A proline sits in a helical stretch of the preprotein translocase subunit SecB from Staphylococcaceae, flanked by a phenylalanine and a tyrosine. That greasy patch, with a nearby strand and loop, is the site for a 91-residue minibinder. Every structure here is computed, as is every verdict on whether a mutation helps or hurts binding; nothing is measured.

The target sequence: MAGISFINYVVDAMYYKTNPHFDAENNKEIFINEEIFADIDIDNEKNVAIVTLKAELVETNEVPFSFEASIVGYFEFNLEESDGNSFKDFLETNAIAILFPYLRSIVSELTGKSNRFPSYNMPVRNIAHELSSKGNISIKEN

The starting binder: GKLEVLNKIKERFEEDPDYEVDIDEEEEVLEVRITAPKEDATKTGMDIASEAFSVANKYGSNLDTDPFEEPSEDEDDPDLVDVVVKIYVLN

Folding the sequences together gives this model.
């Protein structure tokens, strides 16, 4: 039994726009560096939490499109299976990592819909570590 | 190593005969598969990932999980899918 239980998730934002000013002839090599953020809201009285994982690429002349995708996961703390770890510890690591492949899938599908540019597959990586090291995890507790 | 952690995860899922589990030792990936209703597929995949992380955490390991769905081998019930999660150790 896991120390946190996943309840469900929803997609709360999907936005995609091709960049009409992108000059493919002058940008033969395209480097997409999306920013990823996690927002964690913990209700310690009910032992539930909401984790929002968002990826965004802001429009610049060097990228062929912009996008935003955001998913909201709902998690429950299983104290008896926590092995001494806090709810917050599981949320900052496991919950983010559990949500990431679904966010990757959404971004791939979203960016693939234009039929103008190839879909973008966000790289697999230790996303929880990356967000923590960048200070991109925001936590609010009741 | 990585294969030791994957074997511990495999052992956990083998406790339930409804799961099909297999490790590709060359690619260092564990595949966990179960048939579930289409309406439960996402939750099923996330439950598999959550349990896998619970095992890996005991060994100080982190995972990458790649969940997906395939048509069920039981073609008699079109409301079923195979939920598949490929699991890799990152450390």
């Amino acid at each position: 039994m896991a120390g946190i239980s996943f309840i469900n998730y929803v997609v709360d934002a999907m936005y995609y726009k091709t960049n009409p000013h992108f000059d493919a002839e002058n940008n033969k090599e395209i480097f997409i560096n999306e920013e990823i953020f996690a927002d964690i809201d913990i209700d310690n009285e009910k032992n539930v939490a909401i984790v929002t994982l968002k990826a965004e690429l802001v429009e610049t002349n060097e990228v062929p499109f912009s996008f935003e995708a955001s998913i909201v996961g709902y998690f429950e703390f299983n104290l008896e299976e926590s092995d001494g770890n806090s709810f917050k510890d599981f949320l900052e690591t496991n919950a983010i990592a559990i949500l990431f492949p679904y966010l990757r899938s959404i971004v791939s599908e979203l960016t693939g819909k234009s039929n103008r540019f190839p879909s973008y597959n966000m790289p697999v990586r230790n996303i929880a570590h990356e967000l923590s090291s960048k200070g991109n995890i925001s936590i609010k507790e009741n | 190593g990585k294969l030791e952690v994957l074997n511990k995860i495999k052992e956990r899922f083998e406790e339930d005969p409804d799961y099909e589990v297999d490790i590709d030792e060359e690619e260092e990936v564990l595949e966990v598969r179960i048939t579930a209703p289409k309406e439960d597929a996402t939750k099923t995949g996330m439950d598999i990932a959550s349990e896998a992380f619970s095992v890996a955490n005991k060994y100080g390991s982190n995972l990458d999980t790649d969940p997906f769905e395939e048509p069920s081998e039981d073609e008699d019930d079109p409301d079923l899918v195979d939920v598949v999660v490929k699991i890799y150790v990152l450390n």

The binder's second helix lies against target residues including F6, Y9, I98 and Y102. Its third strand meets that proline, P101, along with the target's V124, and its loops reach the target's N126. Each candidate is made from the best design so far, called the parent.

If the binder undergoes S50L, its complex with the target is predicted to form more readily. On the second helix, serine's hydrogen bond to the backbone of target I4 gives way to leucine packing against I4, S5, F6 and I98. Covering this largely nonpolar surface probably outweighs both the lost bond and some packing surrendered by binder K43 and M46. S50L is carried forward.

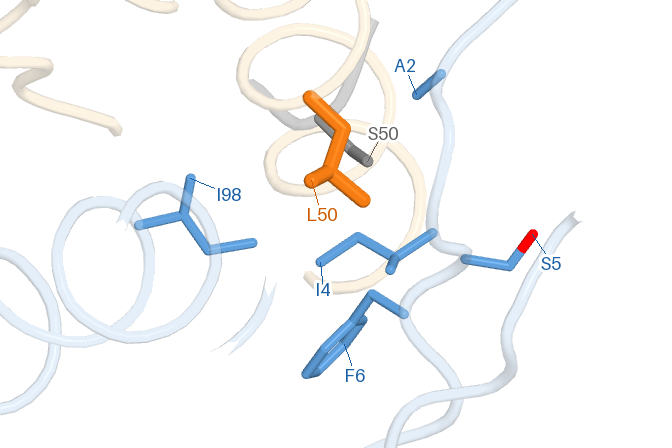
S50L, with the old side chain in gray, the new one in orange, and target residues including I4, F6 and I98 in blue. The close-ups each come from a single predicted structure, whose polar contacts are dashed; the text counts only contacts that most of the models share.

Following E51A and N62L, the binder is expected to bind far more weakly. In the parent, helix residue E51 hydrogen-bonds to the backbone of target M1 and A2, and loop residue N62 to target N126. Neither new side chain can make such bonds, but the candidate has no reliable placement on the target, and the blame cannot be divided.

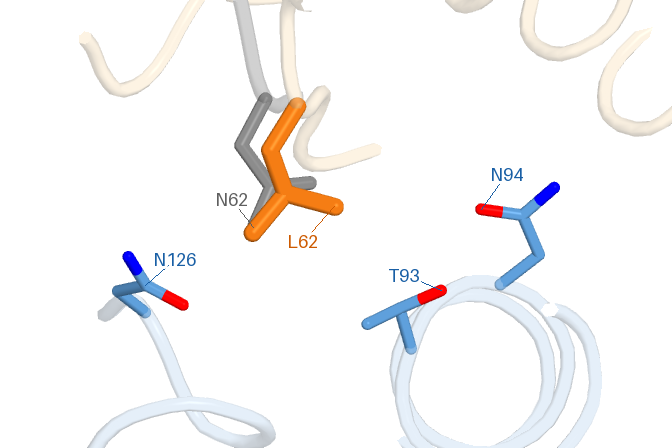
N62L beside the target's T93, N94 and N126.

Taken alone, K43M is predicted to bind much less tightly than the parent. This second-helix lysine hydrogen-bonds to the backbone of target F6, whereas methionine rests against F6 and I7. Nonpolar contact seems a poor substitute for a bond to the strand's backbone, so K43 stays.

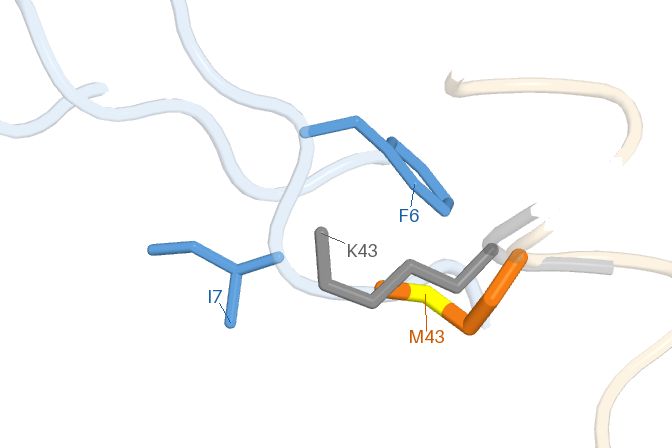
K43M with the target's F6 and I7.

The candidate carrying T42L and L90V is compared with the parent, and its computed binding is far better. Helix position 42 still touches target F6, Y9 and Y102, now with a greasier side chain that plausibly suits those rings. Loop position 90 adds target R125 to its contact with N126. Meanwhile binder N62 settles against N126, and binder D64 gains contact with target F100 and a hydrogen bond to the R125 backbone. Both mutations enter the parent, with the credit going to the pair.

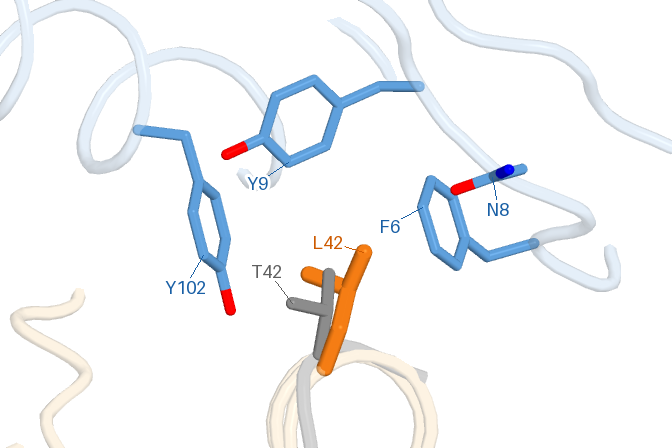
T42L among the target's F6, N8, Y9 and Y102.

The next mutation is D66H, and its predicted effect is a far looser hold. On the third strand, D66 only grazes target P101, and the histidine version cannot be placed with confidence. So faint a contact does not explain the loss, though removing a negative charge near target R104 may matter.

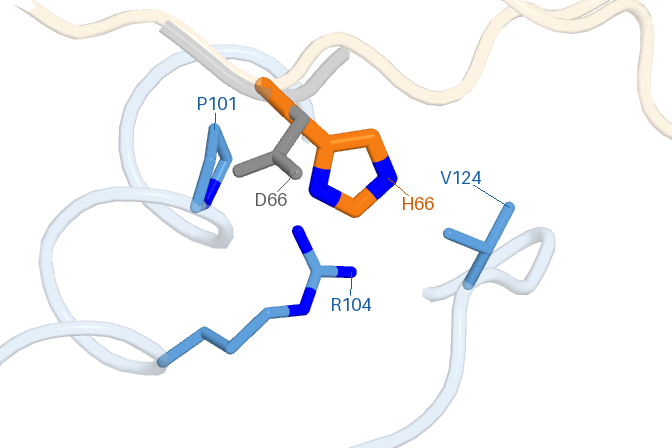
D66H laid onto the parent's pose, with target P101, R104 and V124.

As for P67L, the binder ends up with much worse modelled binding. This third-strand proline nestles against target P101 and Y102, and with leucine no convincing complex emerges. Proline's compact ring and constrained backbone may both be part of the fit.

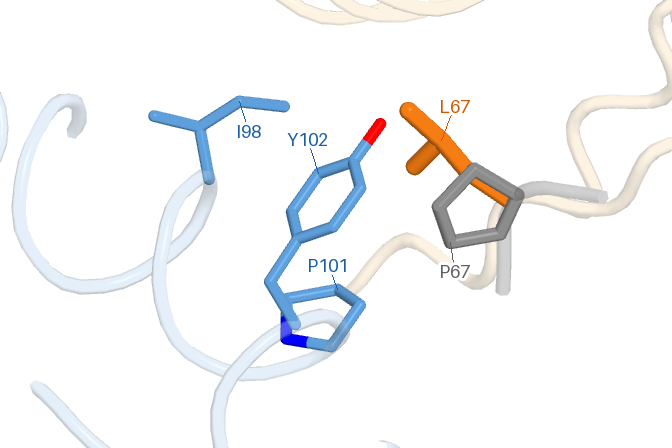
P67L near the target's I98, P101 and Y102.

If the binder takes on D64F, the complex is expected to form far less readily. In the parent, this third-strand aspartate touches target F100 and V124, forms a salt bridge with R104 and hydrogen-bonds to the R125 backbone. Phenylalanine can supply neither polar interaction, which may be why the candidate finds no dependable pose.

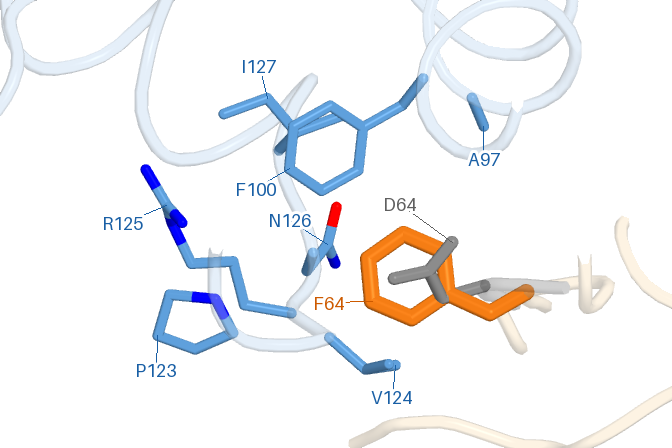
D64F with target residues including F100, V124 and R125.

Following L63R and D64Y, predicted binding is much weaker, and the binder's position becomes uncertain. L63, also on the third strand, only brushes target A97. Arginine brings a charge toward that nonpolar spot, while tyrosine removes the charge that pairs with target R104. Either could contribute, and neither is kept.

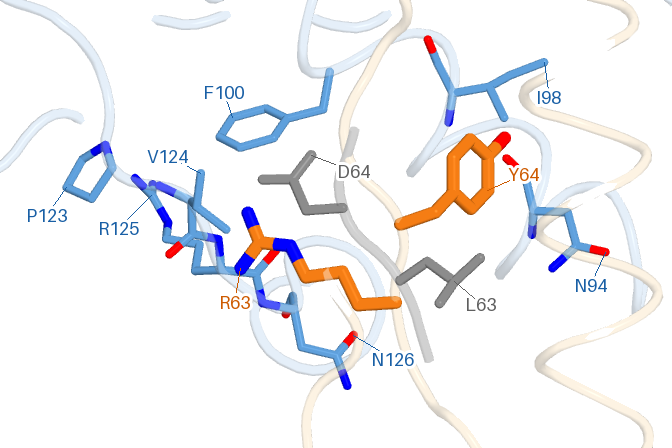
L63R and D64Y laid onto the parent's pose, with target residues including N94, I98, F100 and V124.

On its own, A49Y is expected to bind far less tightly than the parent. Both side chains reach target I98 from the second helix, but the contacts around them shift. Binder P67 loses target P101 and Y102, which are picked up by binder T65 and F68 respectively. The bulky ring probably pushes the third strand out of its preferred position.

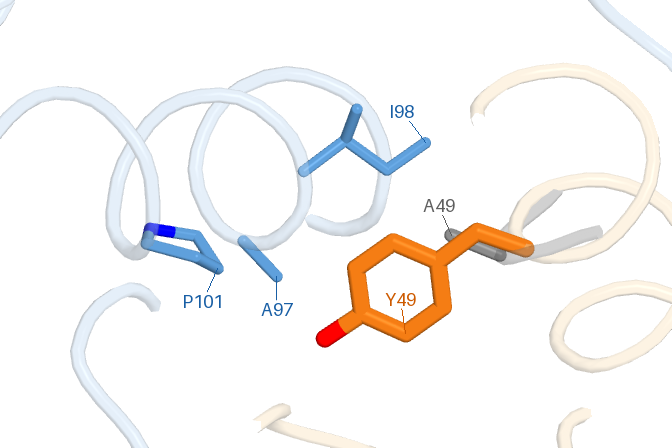
A49Y beside the target's A97, I98 and P101.

Set against the parent, V90I has far worse computed binding. The loop residue keeps target N126 but loses R125. Binder N62 also leaves N126, and binder D64 loses target F100 and its salt bridge to R104, while binder S54 gains a contact with target M1. One extra carbon appears enough to unsettle this corner.

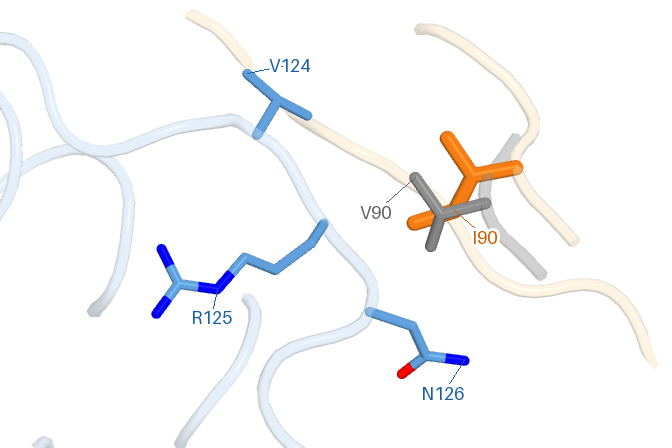
V90I with the target's V124, R125 and N126.

The next mutation is M46S, and its predicted effect is a tighter hold. On the second helix, methionine touches target F6, I98 and Y102; serine keeps F6 and I98. Elsewhere, binder L42 reaches target N8, binder L50 reaches target A2, and binder D66 forms a salt bridge with target R104. In exchange, binder A49 leaves I98 and binder N57 loses its hydrogen bond to target N94. A smaller side chain may let the surfaces settle together more favorably, and M46S joins the parent.

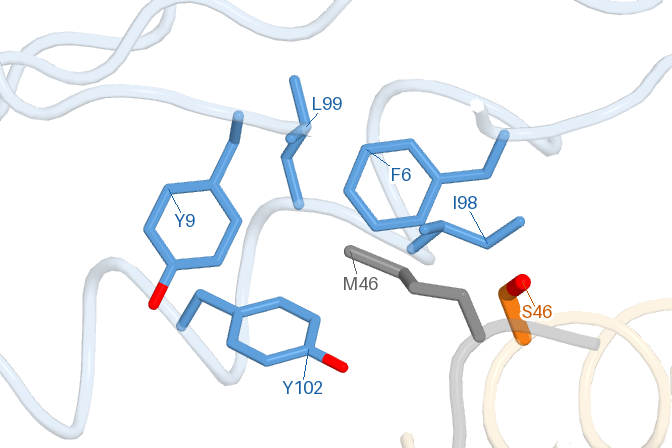
M46S among target residues including F6, I98 and Y102.

As for N62M, the binder ends up far worse in predicted binding. The loop residue trades target N126 for T93, binder S46 slips off target I98, and binder D64 loses target F100 and the R104 salt bridge. The longer, nonpolar side chain seems to find its new contact at the expense of the wider fit.

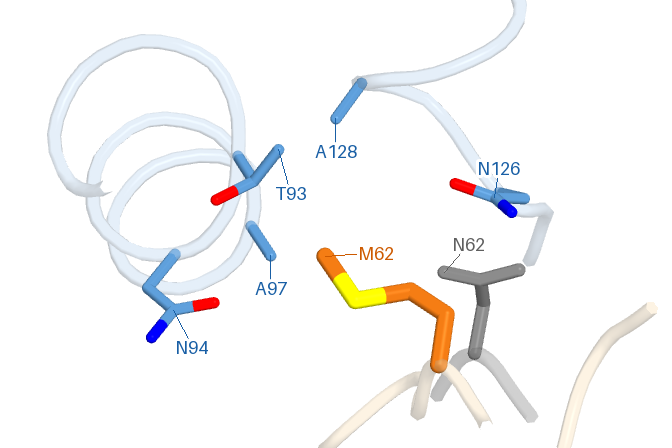
N62M with target residues including T93, N94 and N126.

With P67I, the complex is predicted to form much less readily. Isoleucine still meets target P101 and Y102, but binder L42 loses target N8 and Y102, and binder L50 loses target A2. Replacing the strand's proline apparently disturbs how the helix sits, even when the local contacts survive.

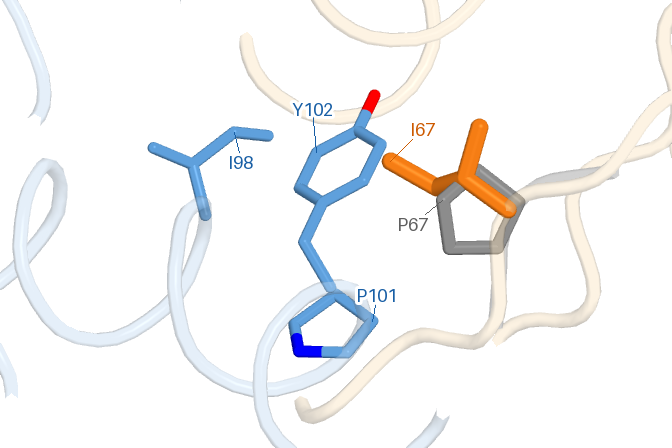
P67I beside the target's I98, P101 and Y102.

Following D64R, the binder is expected to bind far more weakly, and no trustworthy pose is found. The mutation reverses the charge facing target R104, so a salt bridge likely becomes a repulsion, with extra bulk to accommodate as well.

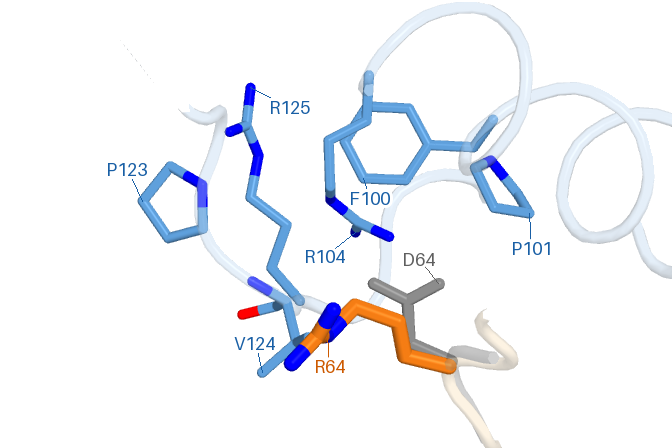
D64R laid onto the parent's pose, with target residues including F100, R104 and R125.

Taken alone, D64W is predicted to bind much less tightly than the parent. Tryptophan could in principle suit target F100 and V124, but the candidate has no well-defined place on the target. As with the other replacements here, the likely problem is losing a small, negatively charged group.

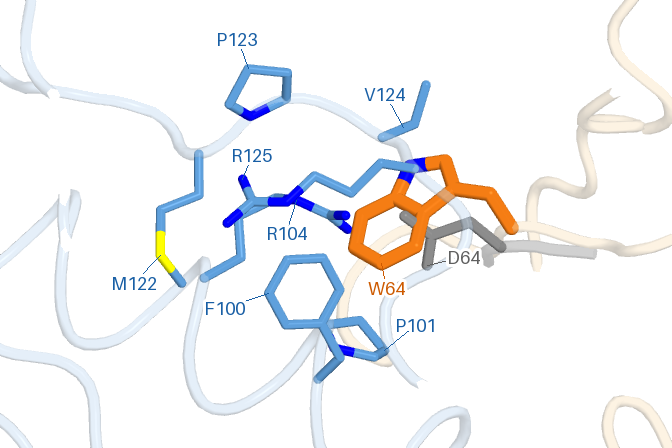
D64W laid onto the parent's pose, with target residues including F100, R104 and V124.

When V90L is weighed against the parent, its computed binding is worse. Restoring the loop's original leucine preserves contact with target V124, R125 and N126, so the contacts alone offer no explanation. The reversal does show that valine contributes in its own right in this parent, perhaps because it is smaller than both leucine and isoleucine. V90 stays.

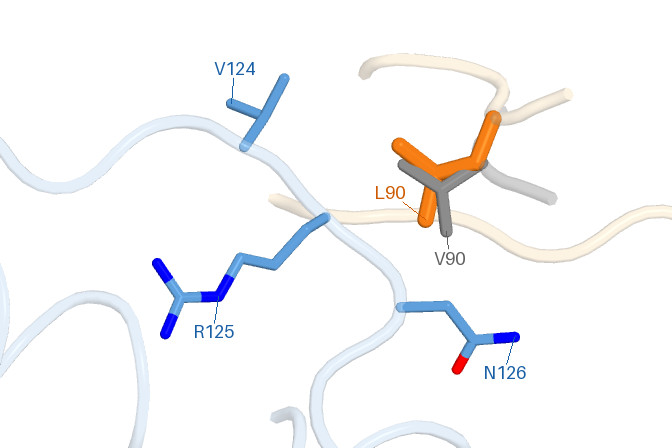
V90L with the target's V124, R125 and N126.

The best design overall carries T42L, M46S, S50L and L90V. It is predicted to bind far better than the starting binder, and its interface is modelled with confidence.

The final sequence: GKLEVLNKIKERFEEDPDYEVDIDEEEEVLEVRITAPKEDALKTGSDIALEAFSVANKYGSNLDTDPFEEPSEDEDDPDLVDVVVKIYVVN

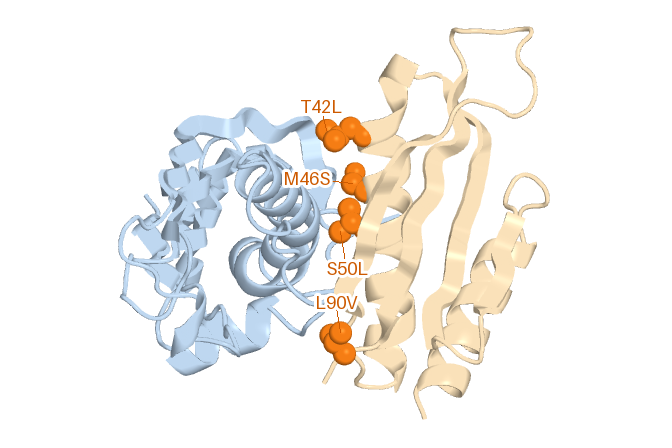
The final complex, with the target in pale blue, the binder in pale orange and the side chains that differ from the start as orange spheres.

The predictions favor a binder that lays a largely nonpolar helix face across this target. Binder L42 covers target F6, Y9 and Y102, binder L50 covers target I4 and I98, and binder F53, never varied, covers target N94, A97 and I98. Between them, small side chains do better, with serine at binder position 46 and alanine at 49. At position 43, lysine, which can hydrogen-bond to the target's backbone, is preferred to methionine.

Along the binder's third strand and loops, the predictions favor charge and compact shape. Binder D64 and D66 pair with target R104, and D64 also bonds to the backbone of target R125. Binder P67 fits against target P101 and Y102, while binder N62 and V90 meet the target loop around N126. The changes to avoid in the binder are replacing those aspartates with aromatic or positive residues, swapping the proline for a larger aliphatic side chain, making position 62 greasy, and adding bulk at 49 or 90.